# A Helical Minibinder on a RidA Family Protein

One lysine stands out on this site: it is the only positively charged residue in a patch made mostly of loops, with an aspartate and a glutamate elsewhere in the same patch. The target is a RidA family protein from Rhodobacterales, and the sequence used may be a single domain of it. RidA proteins are best known for clearing reactive enamine and imine intermediates of metabolism. The binder is a three-helix minibinder of 63 residues. Everything said here about structure and binding comes from computation; nothing has been measured.

Target sequence: MVNSIYSKNLPTHENPIPHAAKVNNLIMSSAISGKDKNTGLYSPEKESQIKIAFKYFRELLASCNCSPQDVIKIDMFFQDKNDRTLVNKFWEETYPNINLRPARHSHQSALPKGCIFQITFTALKKD

Starting binder sequence: GRSREEIAREIARLFREGVTADKEERVRILRRLSRIADAVEDDPELYELARAAMVVLWDLHLQ

The lysine is K113 of the target. Around it lie the target's loop residues D36, N38, T39, L41, Y42, S43, P44 and E45, and the helix residues S48 and I52. The starting binder meets them with helices 2 and 3 and the loop between. Its D38 and E41 pair with K113, R31 hydrogen-bonds to the backbone of N38 and T39, and W58 covers the stretch from L41 to P44 and also touches D36. Each candidate below changes the baseline, the best design so far. Both chains have a residue 38 and a residue 45, so the owner is always stated where confusion is possible.

1. The first candidate carries two mutations, E41W and D59E. In the baseline, E41 sits in the loop before helix 3 and forms a salt bridge with target K113, while D59, on helix 3, lies near target E45, a like charge. E41W and D59E vs. the baseline, predicted binding: advantage to the baseline, which stays in place. W41 and E59 both lack a steady contact, although binder R51 gains a salt bridge with target E45. A likely reason is that tryptophan has no charge to offer K113, but the two mutations are not separated.

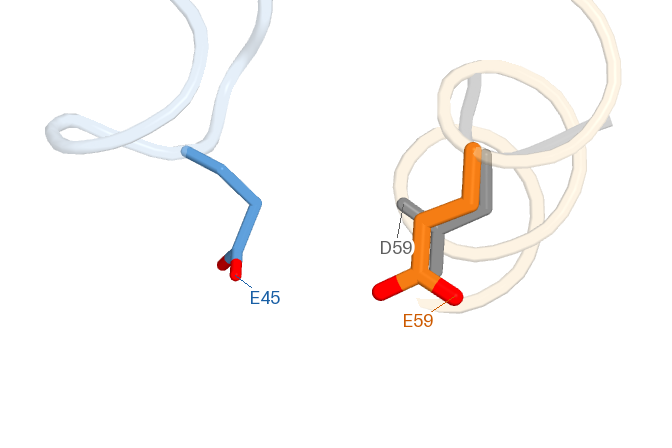
D59E on binder helix 3, near target E45; the old side chain is gray, the new one orange and the target blue. Only one of the repeated predictions is pictured each time, with dashes for its possible hydrogen bonds; the text follows the consensus of the predictions, so the two can differ.

2. The next candidate combines L30V, R31A, M54P and L62K. L30 makes only slight contact with target T39 and L41, and M54 only slight contact with P44. R31 hydrogen-bonds to the backbone of N38 and T39 and rests against T39, and L62 packs against I52. Here the four mutations together lower predicted binding by a large margin, and the baseline is kept. The model finds no reliable placement for this binder, so there are no new contacts to read. Alanine cannot replace the polar reach of R31, which may contribute, but the blame cannot be divided.

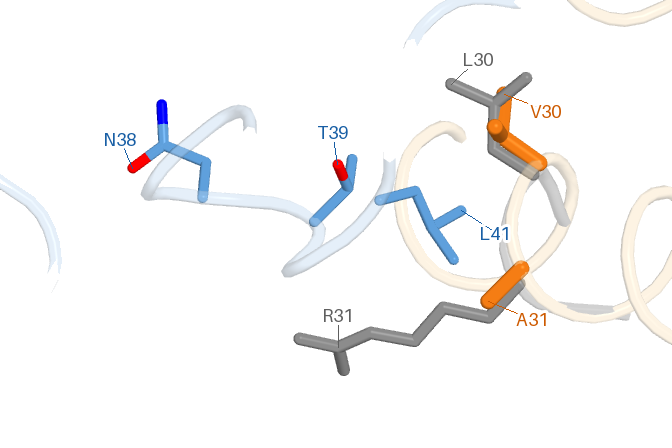
R31A and L30V, laid onto the earlier design's pose, with target N38, T39 and L41.

3. This candidate makes V27I and L49Q. V27, on helix 2, packs against target N38 and T39; L49, on helix 3, has no steady contact with the target. If you make V27I and L49Q in this binder, predicted binding goes up, and the pair becomes part of the new baseline. I27 touches the same two residues as before, and Q49 still touches nothing steadily. The slightly larger greasy side chain at 27 may fill the contact better, though the contribution of L49Q is unknown.

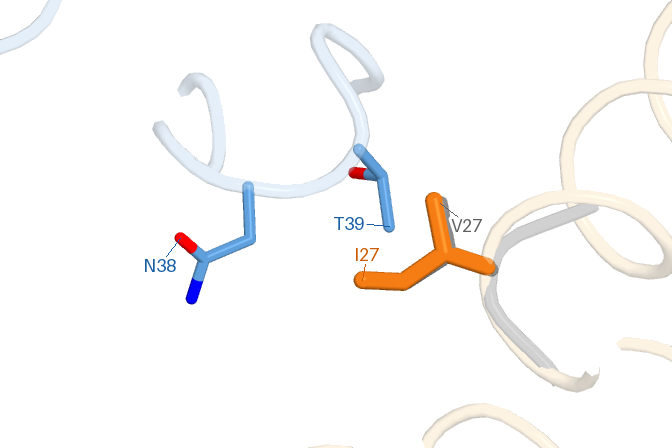
V27I on binder helix 2, with target N38 and T39.

4. Two helix 2 mutations come next, L30K and D38W. L30 grazes target T39 and L41, and binder D38 forms a salt bridge with K113. For L30K with D38W, the model expects binding to fall steeply, and the baseline stands. The binder is no longer placed with confidence. One mutation puts a charge on a greasy position and the other puts a bulky aromatic on a small acidic one; the contacts do not show which matters more.

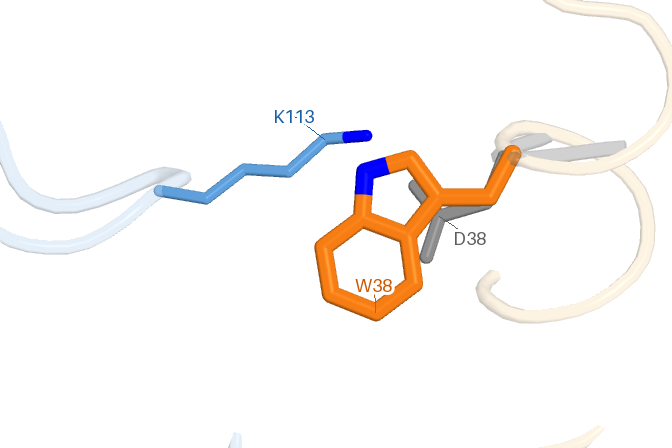
D38W, laid onto the earlier design's pose, with target K113.

5. This candidate joins I27F, R31Y, E41Y and D59A. I27 packs against N38 and T39; R31 hydrogen-bonds to the backbone of those two residues and packs on T39 and L41; E41 pairs with K113; and D59 sits near the like charge of target E45. Following these four mutations, predicted binding is greatly reduced, and the baseline is unchanged. No dependable pose remains. The group removes both the arginine at 31 and the acid at 41, a plausible double loss of polar contacts, but no single mutation can be held responsible.

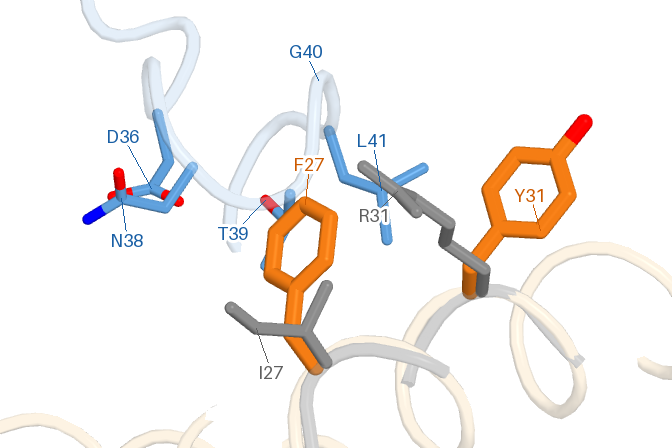
R31Y and I27F, laid onto the earlier design's pose, with target D36, N38, T39, G40 and L41.

6. The mutations here are R31E, M54D, V55I and D59A. R31 holds the backbone of N38 and T39 and packs on T39 and L41. M54 brushes P44, V55 packs against target E45, and D59 is the acid close to that same glutamate. R31E, M54D, V55I and D59A vs. the baseline, predicted binding: a large advantage to the baseline, which is retained. The model cannot settle on a pose. Reversing the charge at 31 and placing a new one at 54, beside a proline, may both hurt, but the group does not tell them apart.

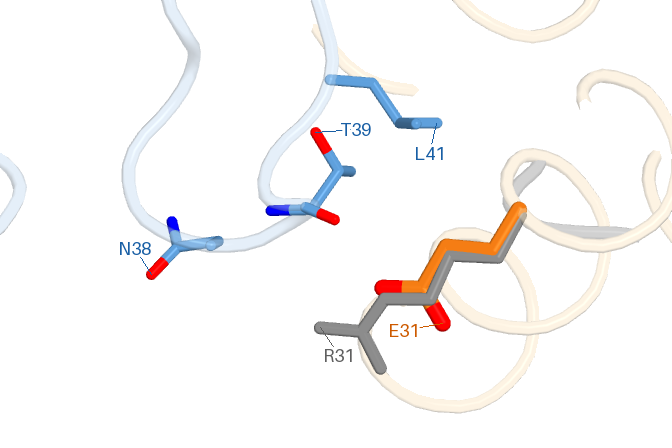
R31E, laid onto the earlier design's pose, with target N38, T39 and L41.

7. A single mutation follows: E41P, in the loop, where E41 forms its salt bridge with K113. Here E41P lowers predicted binding severely, so E41 remains in the baseline. P41 has no steady contact with the target. Proline carries no charge to pair with the lysine, which is the simplest likely reason; its rigidity may also disturb the loop.

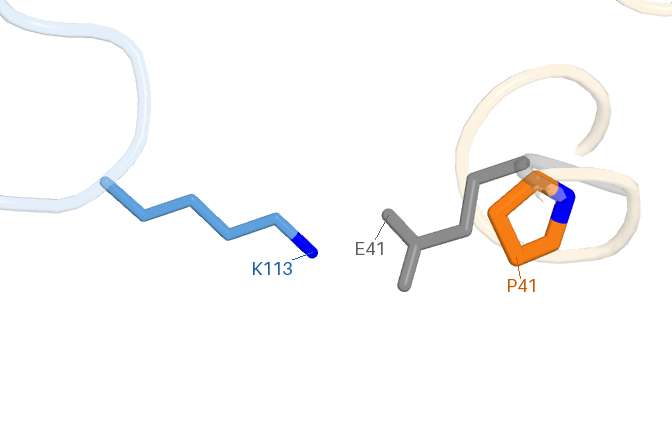
E41P in the binder's loop, with target K113.

8. E25T changes a residue on helix 2 that has no steady contact with the target. If you make E25T in this binder, predicted binding stays put, and the baseline carries on without it. T25 does not touch the target steadily either, which probably explains the indifference.

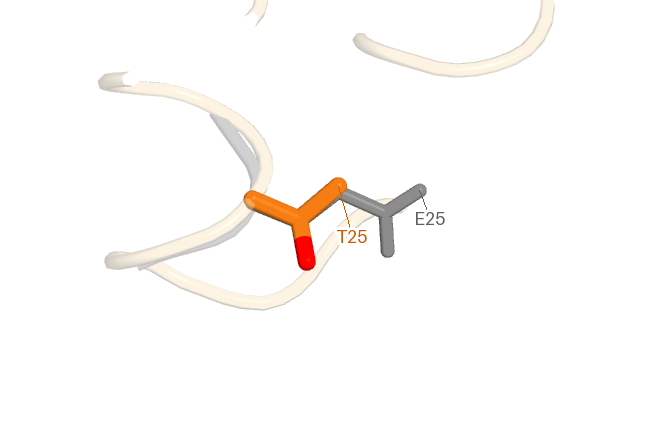
E25T on binder helix 2, with no target residue close enough to be drawn.

9. This candidate brings D38L, E41S, H61L and L62I. Binder D38 and E41 both pair with K113, H61 hydrogen-bonds to D36 and packs on T39, and L62 packs against I52. For this set, the model expects binding to fall far below the baseline, which is kept. The pose is not trustworthy, so the new side chains cannot be assigned contacts. Both acids facing the lysine vanish at once, and leucine at 61 cannot hydrogen-bond to D36; either loss could matter.

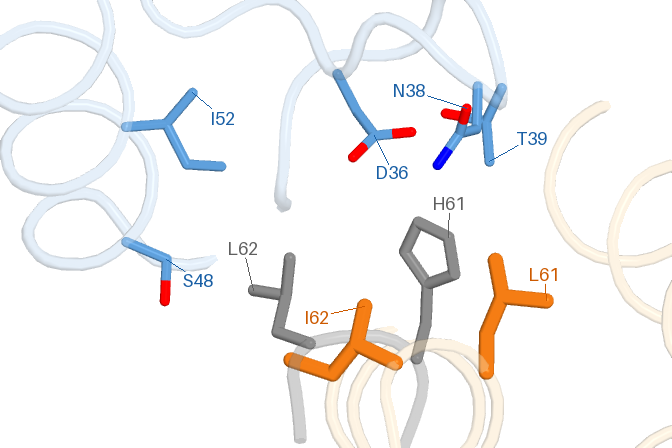
H61L and L62I on binder helix 3, with target D36, N38, T39, S48 and I52.

10. L30F, D38R, E41I and R51T are made together. L30 lightly touches T39 and L41, binder D38 and E41 pair with K113, and R51 hydrogen-bonds to the backbone of target P44. Following these mutations, predicted binding is heavily reduced, and the baseline holds its place. Again no pose earns confidence. The charge around K113 shifts from two acids to one arginine, so repulsion is a reasonable suspicion, though not an isolated one.

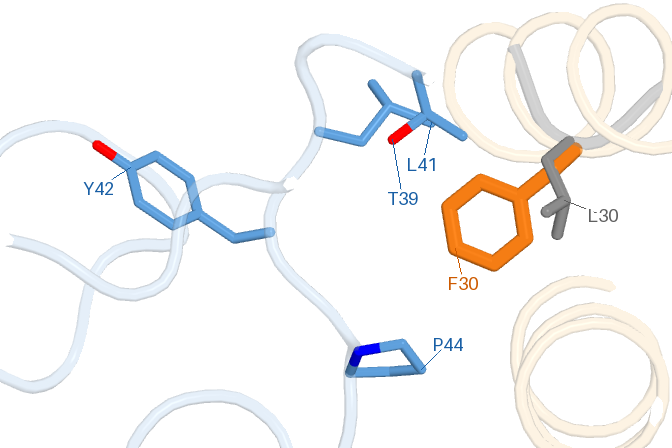
L30F, laid onto the earlier design's pose, with target T39, L41, Y42 and P44.

11. Four mutations arrive here: F15L, T20V, W58F and L60I. Only W58 has steady target contacts, lying across D36, L41, Y42, S43 and P44. F15L, T20V, W58F and L60I vs. the baseline, predicted binding: advantage to the variant, which becomes the new baseline. F58 keeps all five contacts, and R51 and M54 now pack on target P44. The smaller aromatic ring may let these neighbors sit closer, but the other three mutations could also contribute.

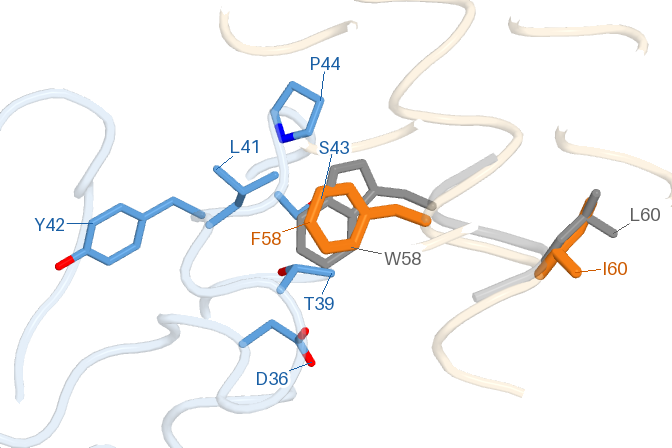
W58F and L60I on binder helix 3, with target D36, T39, L41, Y42, S43 and P44.

12. F58M tests that same position alone. F58 packs against D36, L41, Y42, S43 and P44. Here F58M lowers predicted binding dramatically, and the baseline keeps its phenylalanine. M58 packs only on S43. Methionine is greasy but not aromatic, and the flat ring is probably what this surface favors.

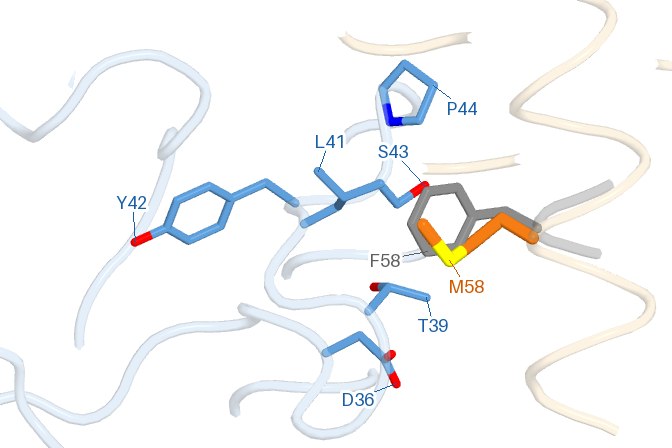
F58M on binder helix 3, with target D36, T39, L41, Y42, S43 and P44.

13. D59R is another single mutation on helix 3. D59 lies close to target E45, and both are negative. If you make D59R in this binder, predicted binding goes up, and R59 enters the baseline. The new arginine forms a salt bridge with target E45. Turning a like charge into an opposite one is the likely reason.

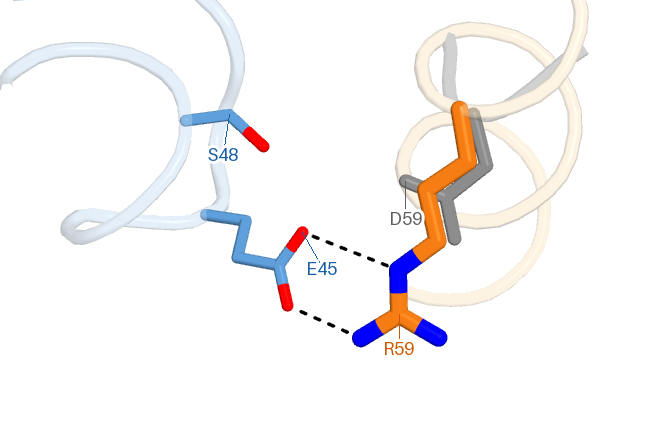
D59R on binder helix 3, with target E45 and S48.

14. V19Q alters a helix 1 residue with no steady target contact. For V19Q, the model expects binding to hold, and the baseline is left as it is. Q19 gains no steady contact, consistent with a position away from the interface.

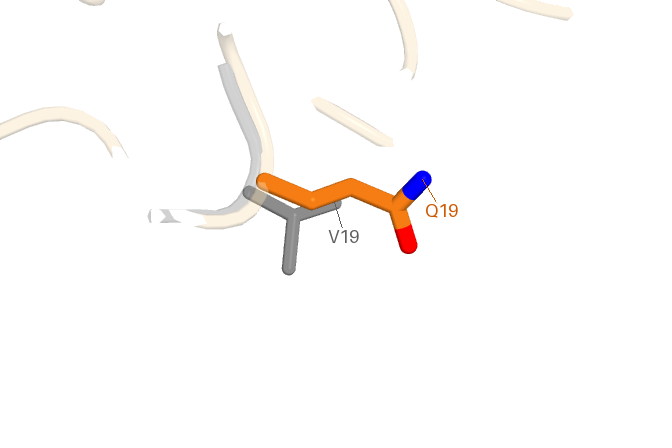
V19Q on binder helix 1, with no target residue close enough to be drawn.

15. This candidate combines I27L, L30V, R51H and R59N. I27 packs against N38 and T39, L30 grazes T39 and L41, R51 packs on target P44, and R59 pairs with target E45. Following these four mutations, predicted binding is drastically reduced, and the baseline survives. The model offers no firm pose. Asparagine has no charge for target E45, a likely part of the cost, but three other positions change with it.

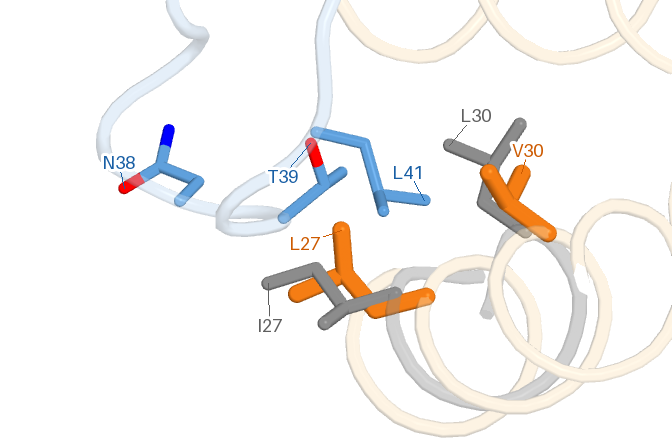
I27L and L30V on binder helix 2, with target N38, T39 and L41.

16. E45P concerns the binder's own E45, near the start of helix 3, not the target's glutamate of the same number. It has no steady target contact. E45P vs. the baseline, predicted binding: a tie, and the baseline stays. P45 makes no steady contact either. Proline is often tolerated in the first turn of a helix, which may be why it does no harm here.

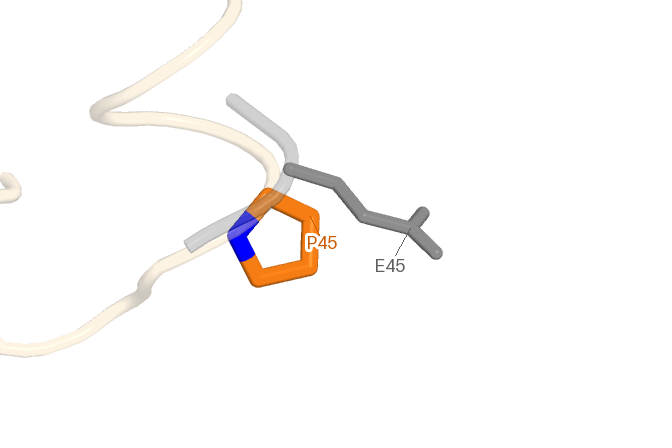
E45P on binder helix 3, with no target residue close enough to be drawn.

17. R4P on helix 1 and R32Q on helix 2 are made together; neither arginine has a steady target contact. Here R4P and R32Q keep predicted binding steady, and the baseline does not change. The new residues also stay clear of the target, so little change at the interface is expected.

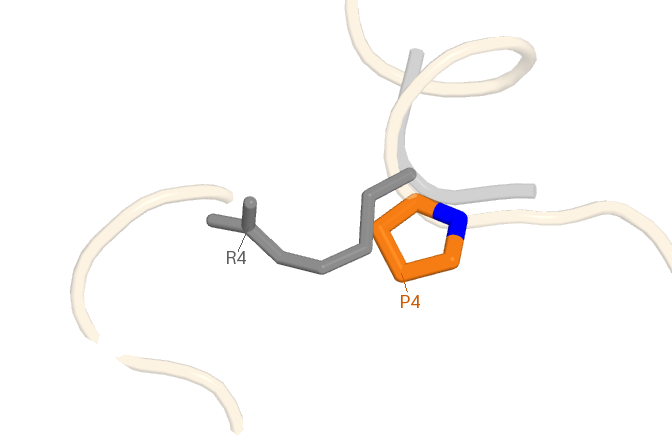
R4P on binder helix 1, with no target residue close enough to be drawn.

18. D38L, now alone, removes the binder acid that forms a salt bridge with K113. If you make D38L in this binder, predicted binding stays about where it is, and the baseline keeps D38. L38 makes only slight contact with K113. The baseline's other acid near this lysine, E41, may be enough to satisfy it.

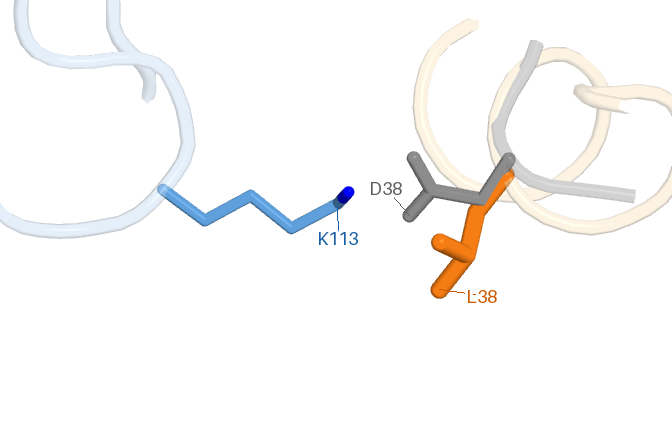
D38L on binder helix 2, with target K113.

The best design overall is the candidate that added D59R, on top of V27I with L49Q and F15L, T20V, W58F and L60I. Its predicted binding is far better than that of the starting design, and its modelled interface is confident.

Final binder sequence: GRSREEIAREIARLLREGVVADKEERIRILRRLSRIADAVEDDPELYEQARAAMVVLFRIHLQ

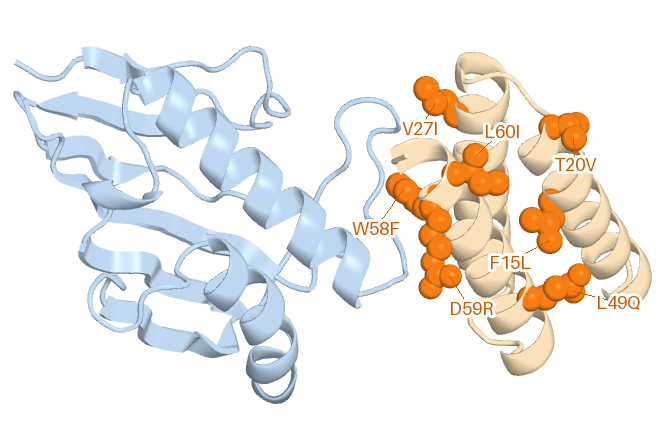
The whole final complex, target pale blue and binder pale orange, with the side chains that differ from the start shown as orange spheres.

What this target wants, as far as the predictions go, is a greasy and aromatic core with well-placed charges around it. Position 58 carries the most contact and favors an aromatic ring: phenylalanine arrives in an improved group, while methionine alone is very costly. Position 59 favors a positive charge facing target E45, since arginine helps on its own; glutamate, alanine and asparagine there appear only in losing groups.

Near K113, the acid at position 41 deserves protection. Proline alone does great damage, and no replacement tried there belongs to a winning candidate. The acid at 38 looks more replaceable, since leucine alone changes little; tryptophan and arginine there appear only in groups that fail.

On helix 2, the predictions favor isoleucine at 27, against N38 and T39, and arginine at 31, reaching their backbone. The evidence is softer here, because isoleucine came with L49Q and every replacement of R31 came in a losing group. The same caution applies to L30, R51, M54, V55, H61 and L62: changes there appear only in groups that fail, so keeping them is prudent rather than proven.

Positions without steady target contact, such as 19, 25 and the binder's own 45, tolerate single changes in the predictions and can serve other design needs. What to avoid is a negative charge facing target E45, the loss of the acid at 41, a non-aromatic side chain at 58, and many simultaneous changes at contacting positions, which also make it hard to learn which one mattered.